User: Which surface of this Hyphomicrobiales acyl carrier protein does my 71-residue minibinder cover?

Target: MLEGIEPDTLERLLDLVAKEGMVERDALKPDASFEDLGIESADMVVILMAIEEEFGVYIPVDGELAEATTVGDFLKVLSERMKEGAA

Starting binder: QSPKSWVARNGMSLEELQDFQDSLRDYIKETKRKGTLNRKDFIKFLLKFYKHLSKEKRDYFINRLLEKYVN

Predicted starting complex, target first:
């Protein structure tokens, strides 16, 4: 799956994103775009706050995340940040 | 016309979103450390960034953040 994210951690992450983004857990597929999910920029900041609090991972909106369009893109950005923190 | 990026959907510039992210992180960190986080001040702070949203979305996100941070 994604490098640097364990399956249990990925499940917790997606549960958190679904909760904070107000989307169904089953809708969080790698191909799902933020537009289709109804996730707006205000939602994303809230989601990132929750991720930082839960996992200690800071993801700035102005880096690679600004170019992300799908859940898969988002997970790649997160995976890279988690590797930096773990290493 | 090409709203694939989540940034393009709200009419907020990337700079404004970065400002919101930084401000919210600092606000929560500082007010929780000092024990000064409260409902009225937090709502006022959030409205600076959420006023462009529909009333329904604005109220929902504000209530979610209140529940998360102000118990």
């Amino acid at each position: 799956m994604l490098e640097g994210i364990e399956p249990d951690t990925l499940e917790r992450l997606l549960d958190l994103v679904a909760k904070e983004g107000m989307v169904e857990r089953d809708a969080l597929k790698p191909d799902a775009s933020f537009e289709d999910l109804g996730i707006e920029s205000a939602d994303m900041v809230v989601i990132l706050m929750a991720i930082e609090e839960e996992f200690g991972v800071y993801i700035p909106v102005d880096g690679e995340l600004a170019e992300a369009t799908t859940v898969g893109d988002f997970l790649k950005v997160l995976s890279e940040r988690m590797k930096e923190g773990a290493a | 016309q090409s709203p694939k990026s989540w940034v393009a959907r709200n009419g907020m510039s990337l700079e404004e979103l970065q400002d919101f992210q930084d401000s919210l992180r600092d606000y929560i960190k500082e007010t929780k450390r000092k024990g000064t986080l409260n409902r009225k001040d937090f709502i006022k702070f959030l409205l600076k960034f959420y006023k462009h949203l529909s009333k329904e979305k604005r109220d929902y996100f504000i209530n979610r953040l209140l529940e998360k941070y102000v118990n």

Reply: It covers a hydrophobic patch of helix and loop, including target M44, V45, M49 and V61, bordered by acidic residues. All structures here, and every verdict on binding, are computed rather than measured. Each variant mutates the template, meaning the best binder so far.

User: E67, in binder helix 4, has no steady target contact. Is binding preserved with E67Q?

Reply: Yes, essentially preserved in the prediction. Glutamine finds no steady partner either.

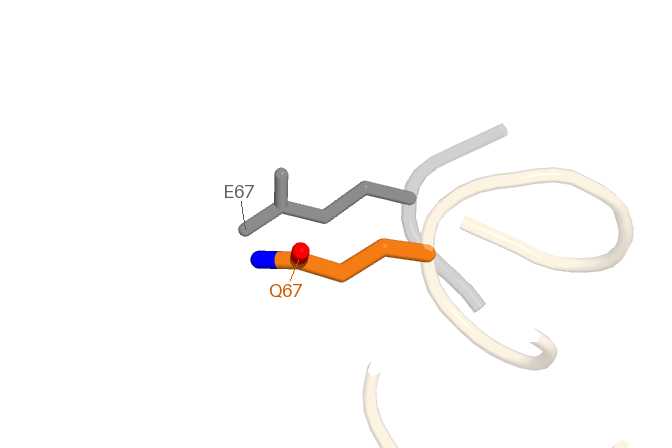
Binder mutation E67Q, old side chain gray and new orange, with no target residue (otherwise blue) near enough to draw. Throughout, dashed lines are the polar contacts of just the one model drawn; the description keeps to bonds found in a majority of the models.

User: R64, in helix 4, grazes target K19, E20 and M22. Does R64E weaken or strengthen the grip?

Reply: Neither, as modelled. Glutamate sits near like-charged target E20, and binder W6 loses some contacts, apparently at little cost.

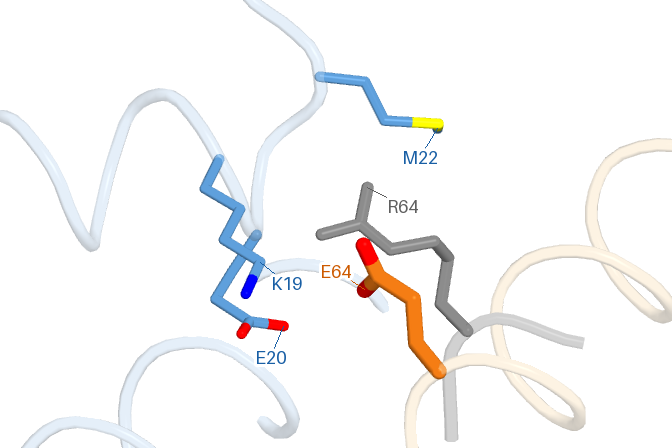
R64E beside target K19, E20 and M22.

User: Q21, in helix 2, hydrogen-bonds to the target backbone at I59 and V61. Binder L53 brushes target E40 and A42, and binder Y60 rests on target M22. Which way does binding move with Q21Y, L53R and Y60V?

Reply: Predicted binding stays flat. The new tyrosine lies against target V45, L48, M49, Y58 and V61, perhaps offsetting the lost hydrogen bonds. The arginine and valine make no lasting contact.

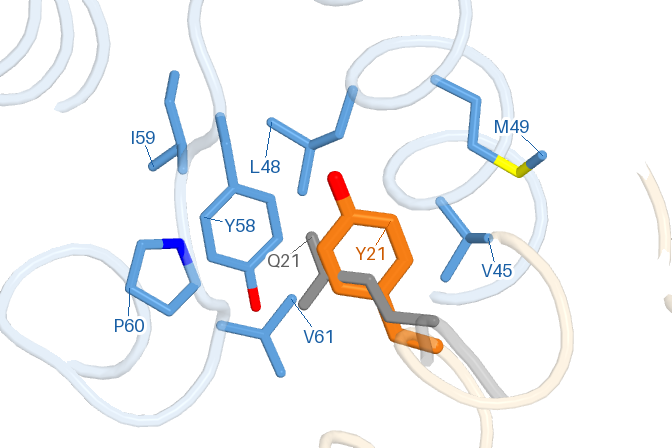
Q21Y among target V45, L48, M49, Y58 and V61.

User: Binder S5 hydrogen-bonds to target A66's backbone, while binder M12 skims target S41 and binder L17 presses against it. What is expected from S5F, M12S and L17T?

Reply: Binding is likely comparable to the template's. Phenylalanine meets target T69, serine still skims S41, and threonine reaches V61, possibly an even trade.

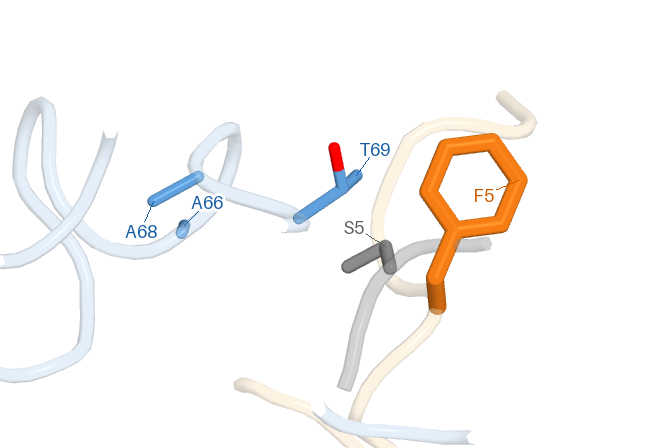
S5F near target A66, A68 and T69.

User: L14, in helix 2, lies against target D62 and A66. Does L14N improve recognition?

Reply: No, predicted recognition is unaffected. Asparagine hydrogen-bonds to target D62 while binder Q18 switches from that partner to target Y58, so the changes may cancel.

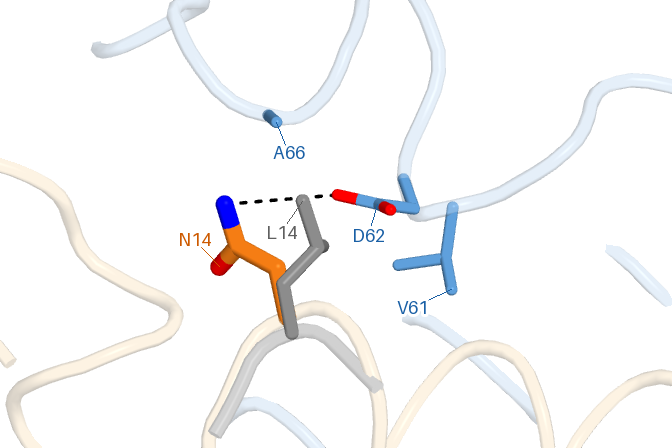
L14N beside target V61, D62 and A66.

User: Is binding preserved with Q21D, replacing the glutamine that holds the target backbone at I59 and V61?

Reply: No, predicted binding falls sharply, and the binder cannot be placed reliably. Aspartate's side chain cannot donate hydrogen bonds like glutamine or cover hydrophobic surface like tyrosine, and burying its charge is probably costly.

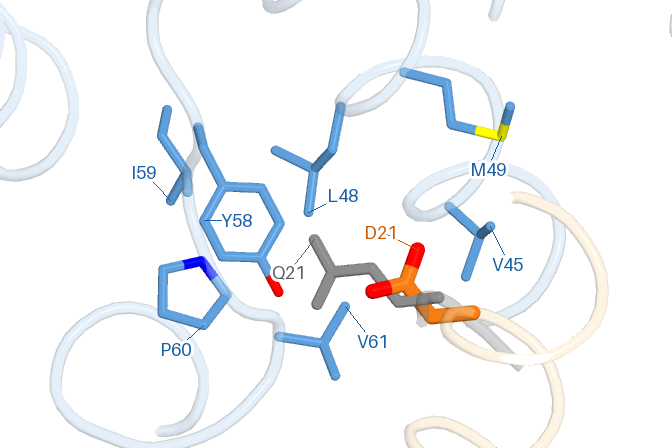
Q21D with target Y58, I59, P60 and V61.

User: Binder L17 touches target S41, binder L53 grazes target E40 and A42, and binder F61 leans on target D43. Do L17E, L53Y and F61M weaken or strengthen the grip?

Reply: They greatly weaken the modelled grip, leaving no trustworthy pose. Glutamate near an acidic target is a suspect, but no mutation is isolated.

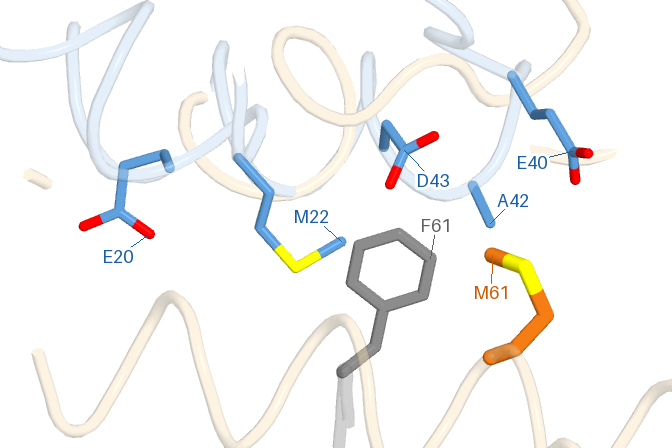
F61M overlaid on the template's pose, near target E40, A42 and D43.

User: P3, in the binder's opening loop, lacks a steady contact. Where does binding move with P3H?

Reply: Nowhere, by prediction. Histidine only brushes target E35, probably too lightly to matter.

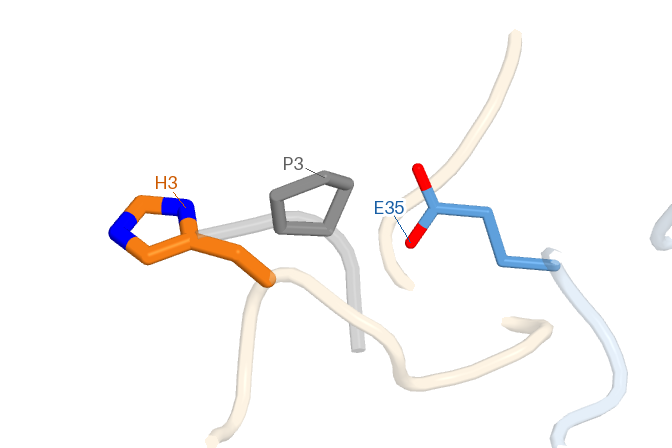
P3H near target E35.

User: Binder Q21 holds the target's I59–V61 loop, while binder L24 and Y60 touch target M49 and M22, respectively. What should I expect from Q21Y, L24M and Y60L?

Reply: Comparable computed binding. Tyrosine again covers the hydrophobic patch, methionine spans target V45 and M49, and the new leucine has no steady partner. Added packing may balance lost hydrogen bonds.

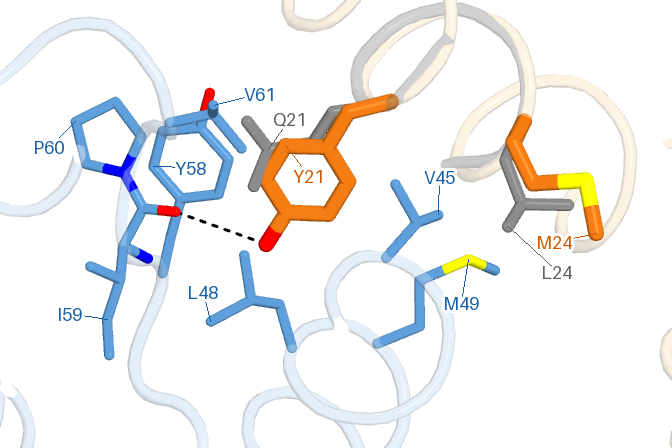
Q21Y and L24M against target V45, L48, M49 and Y58.

User: In helix 2, L17 meets target S41, and binder L24 and R25 meet target M49. R25 also touches target Y58 and forms a salt bridge with E52. Do L17F, L24Y and R25N improve recognition?

Reply: No, predicted recognition is far worse, with no dependable pose. The rings may crowd the interface as the salt bridge disappears, though these effects cannot be separated.

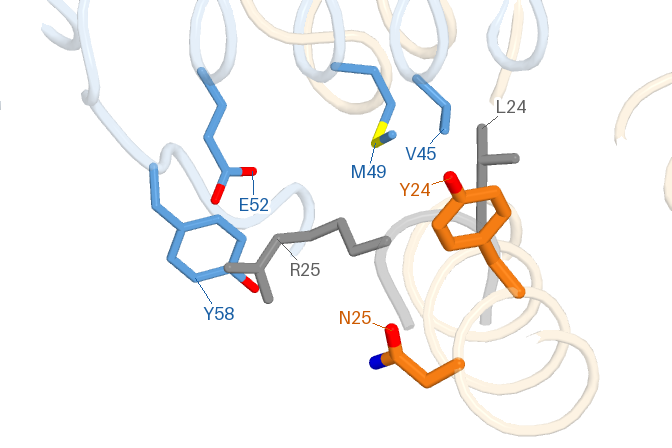
R25N and L24Y overlaid on the template's pose, with target V45, M49, E52 and Y58.

User: F61, in helix 4, leans on target D43. Is binding preserved with F61A?

Reply: Preserved and improved, the prediction says, so this becomes the template. Alanine just grazes target A42, while binder N10 gains contacts with target E40 and S41, and binder L17 with target V61. Removing a bulky ring beside a carboxylate may let the binder settle better.

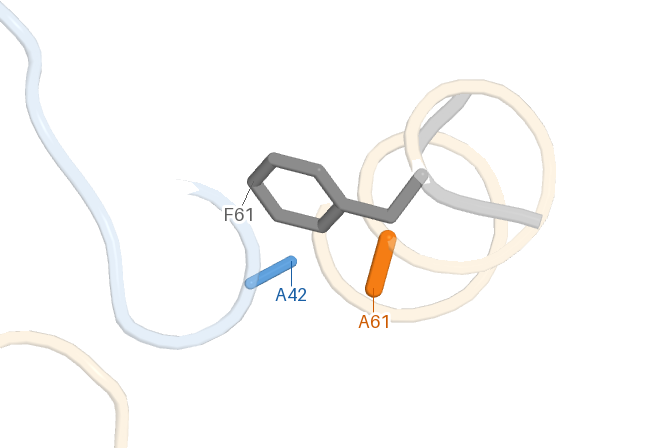
F61A near target A42, with the old binder overlaid on the new pose.

User: K4, in the opening loop, skims target T69. Does K4S weaken or strengthen the grip?

Reply: It weakens the predicted grip. Serine gains a hydrogen bond to target A66's backbone, so its contacts don't explain this. Losing a positive charge near an acidic target might.

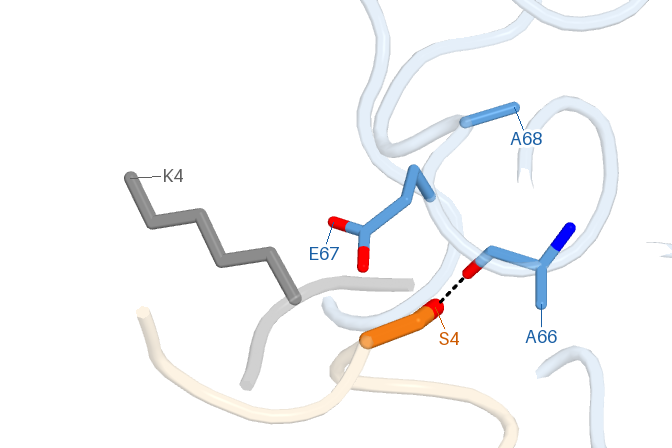
K4S near target A66, E67 and A68, with the old binder overlaid on the new pose.

User: R9, in helix 1, lies against target E35. Which direction does binding take with R9L?

Reply: Downward, as computed. Leucine touches target F34 and E35 but cannot complement the glutamate's charge, a likely drawback.

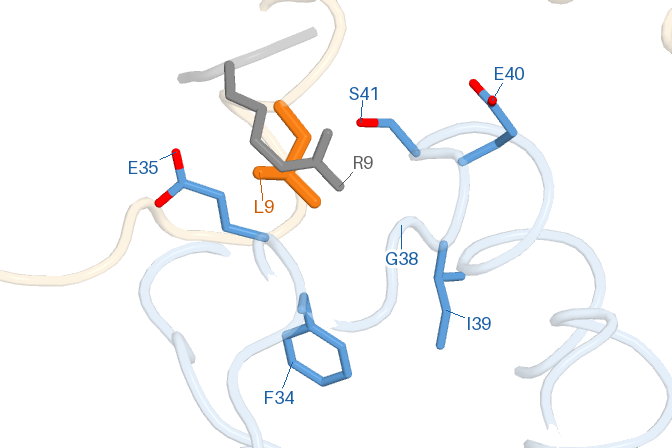
R9L beside target F34 and E35.

User: Binder Q18 hydrogen-bonds to target V61's backbone, binder Y60 now to target D43, and binder Y69 rests on target M49. What is the expected outcome of Q18K, Y60K and Y69I?

Reply: Binding is likely impaired. Binder K18 reaches target Y58, V61 and D62, binder K60 meets target M22, and the isoleucine loses touch. Giving up both tyrosines' contacts may contribute.

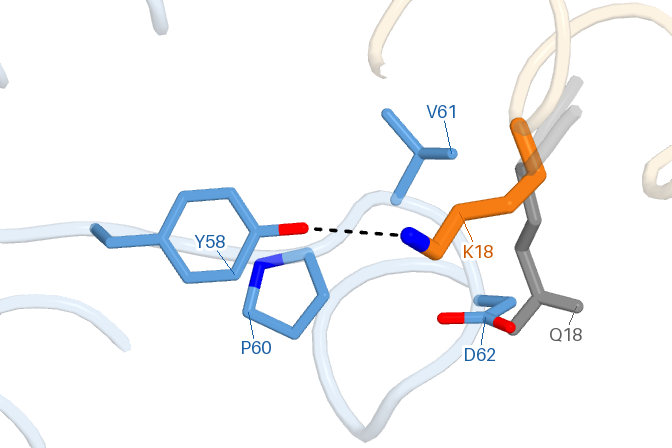
Q18K among target Y58, P60, V61 and D62.

User: W6, in helix 1, nestles among target F34, S41, M44, V61 and A66 and hydrogen-bonds to target L65's backbone. Binder L14 touches target D62, and binder Y60 target E40 and D43. Do W6F, L14P and Y60H improve recognition?

Reply: No, modelled recognition worsens greatly, and no reliable pose emerges. Phenylalanine lacks tryptophan's hydrogen-bond donor, proline can disturb a helix, and histidine is shorter than tyrosine. Any could contribute.

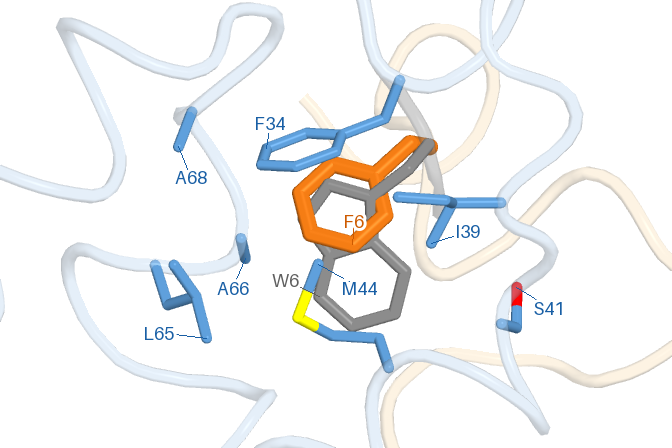
W6F among target F34, S41, M44 and L65.

User: Binder L17 now rests on target V61. Is binding preserved with L17M?

Reply: No, predicted binding is greatly reduced. Methionine reaches target S41, M44, V45 and V61, but binder W6 and N10 lose hydrogen bonds to the target backbone. The longer side chain may displace its neighbors.

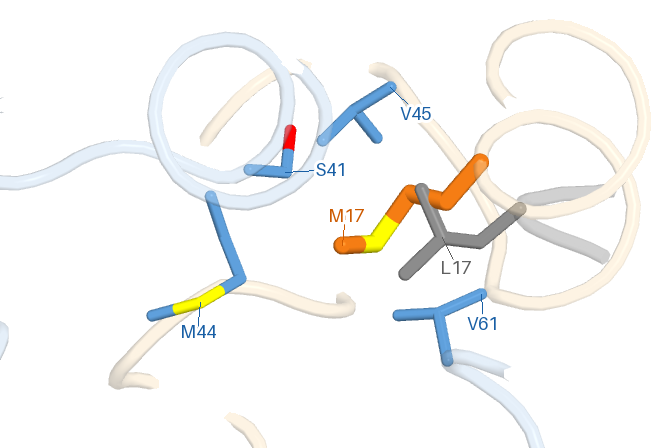
L17M against target S41, M44, V45 and V61.

User: Binder R9 touches target E35, binder N10 engages target E40 and S41, and binder E67 has no steady partner. Do R9K, N10S and E67Q weaken or strengthen the grip?

Reply: They strengthen the predicted grip and join the template. Lysine forms a salt bridge with target E35, serine grazes S41, and glutamine brushes M22. Binder W6 gains packing and a backbone hydrogen bond with target A68. E67Q alone is neutral in the starting binder, which suggests the helix 1 pair matters without singling out either.

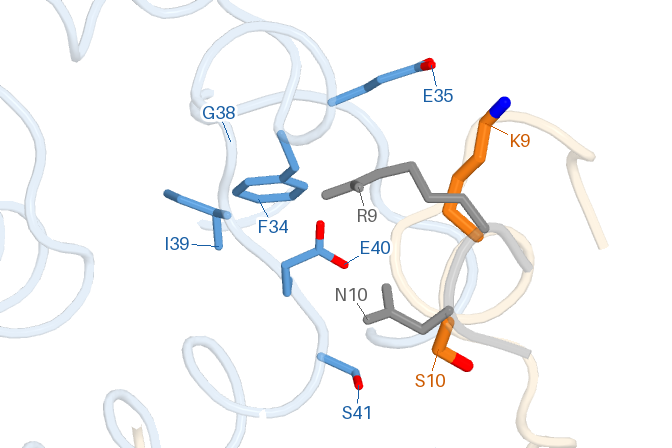
R9K and N10S near target E35, E40 and S41.

User: Binder S2, in the opening loop, hydrogen-bonds through its backbone to target E67. Which way does binding move with S2R?

Reply: Downward, in the prediction. Arginine keeps no steady contact, so losing that bond may outweigh the added positive charge.

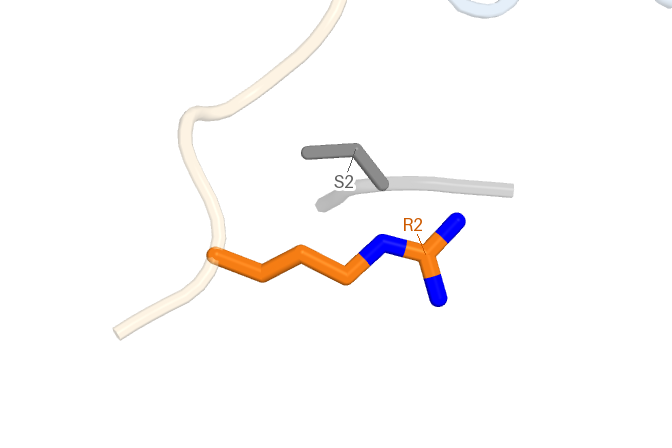
S2R, with the old binder overlaid on the new pose and no target residue near enough to draw.

User: Which design is best overall?

Reply: The one carrying R9K, N10S, F61A and E67Q, with a confidently modelled interface and far better predicted binding than the start.

Final binder: QSPKSWVAKSGMSLEELQDFQDSLRDYIKETKRKGTLNRKDFIKFLLKFYKHLSKEKRDYAINRLLQKYVN

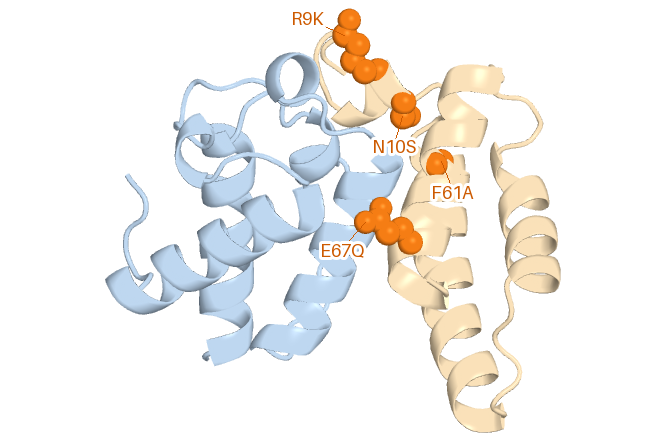
The final complex, target pale blue and binder pale orange, with mutated side chains as orange spheres.

User: What does this target want from a binder?

Reply: The predictions favor tryptophan at binder position 6, against target F34, M44 and V61, and glutamine at 21 to hydrogen-bond the target's loop backbone, though tyrosine is tolerated in combinations. Hydrophobic binder F20, L24, I28 and Y69 cover target V45 and M49. At the acidic border, they favor a positive residue at binder position 9 and a small one at 61.

They argue against aspartate at 21, methionine at 17, leucine at 9, serine at 4 and arginine at 2. Extra contacts or positive charge alone do not ensure better predicted binding.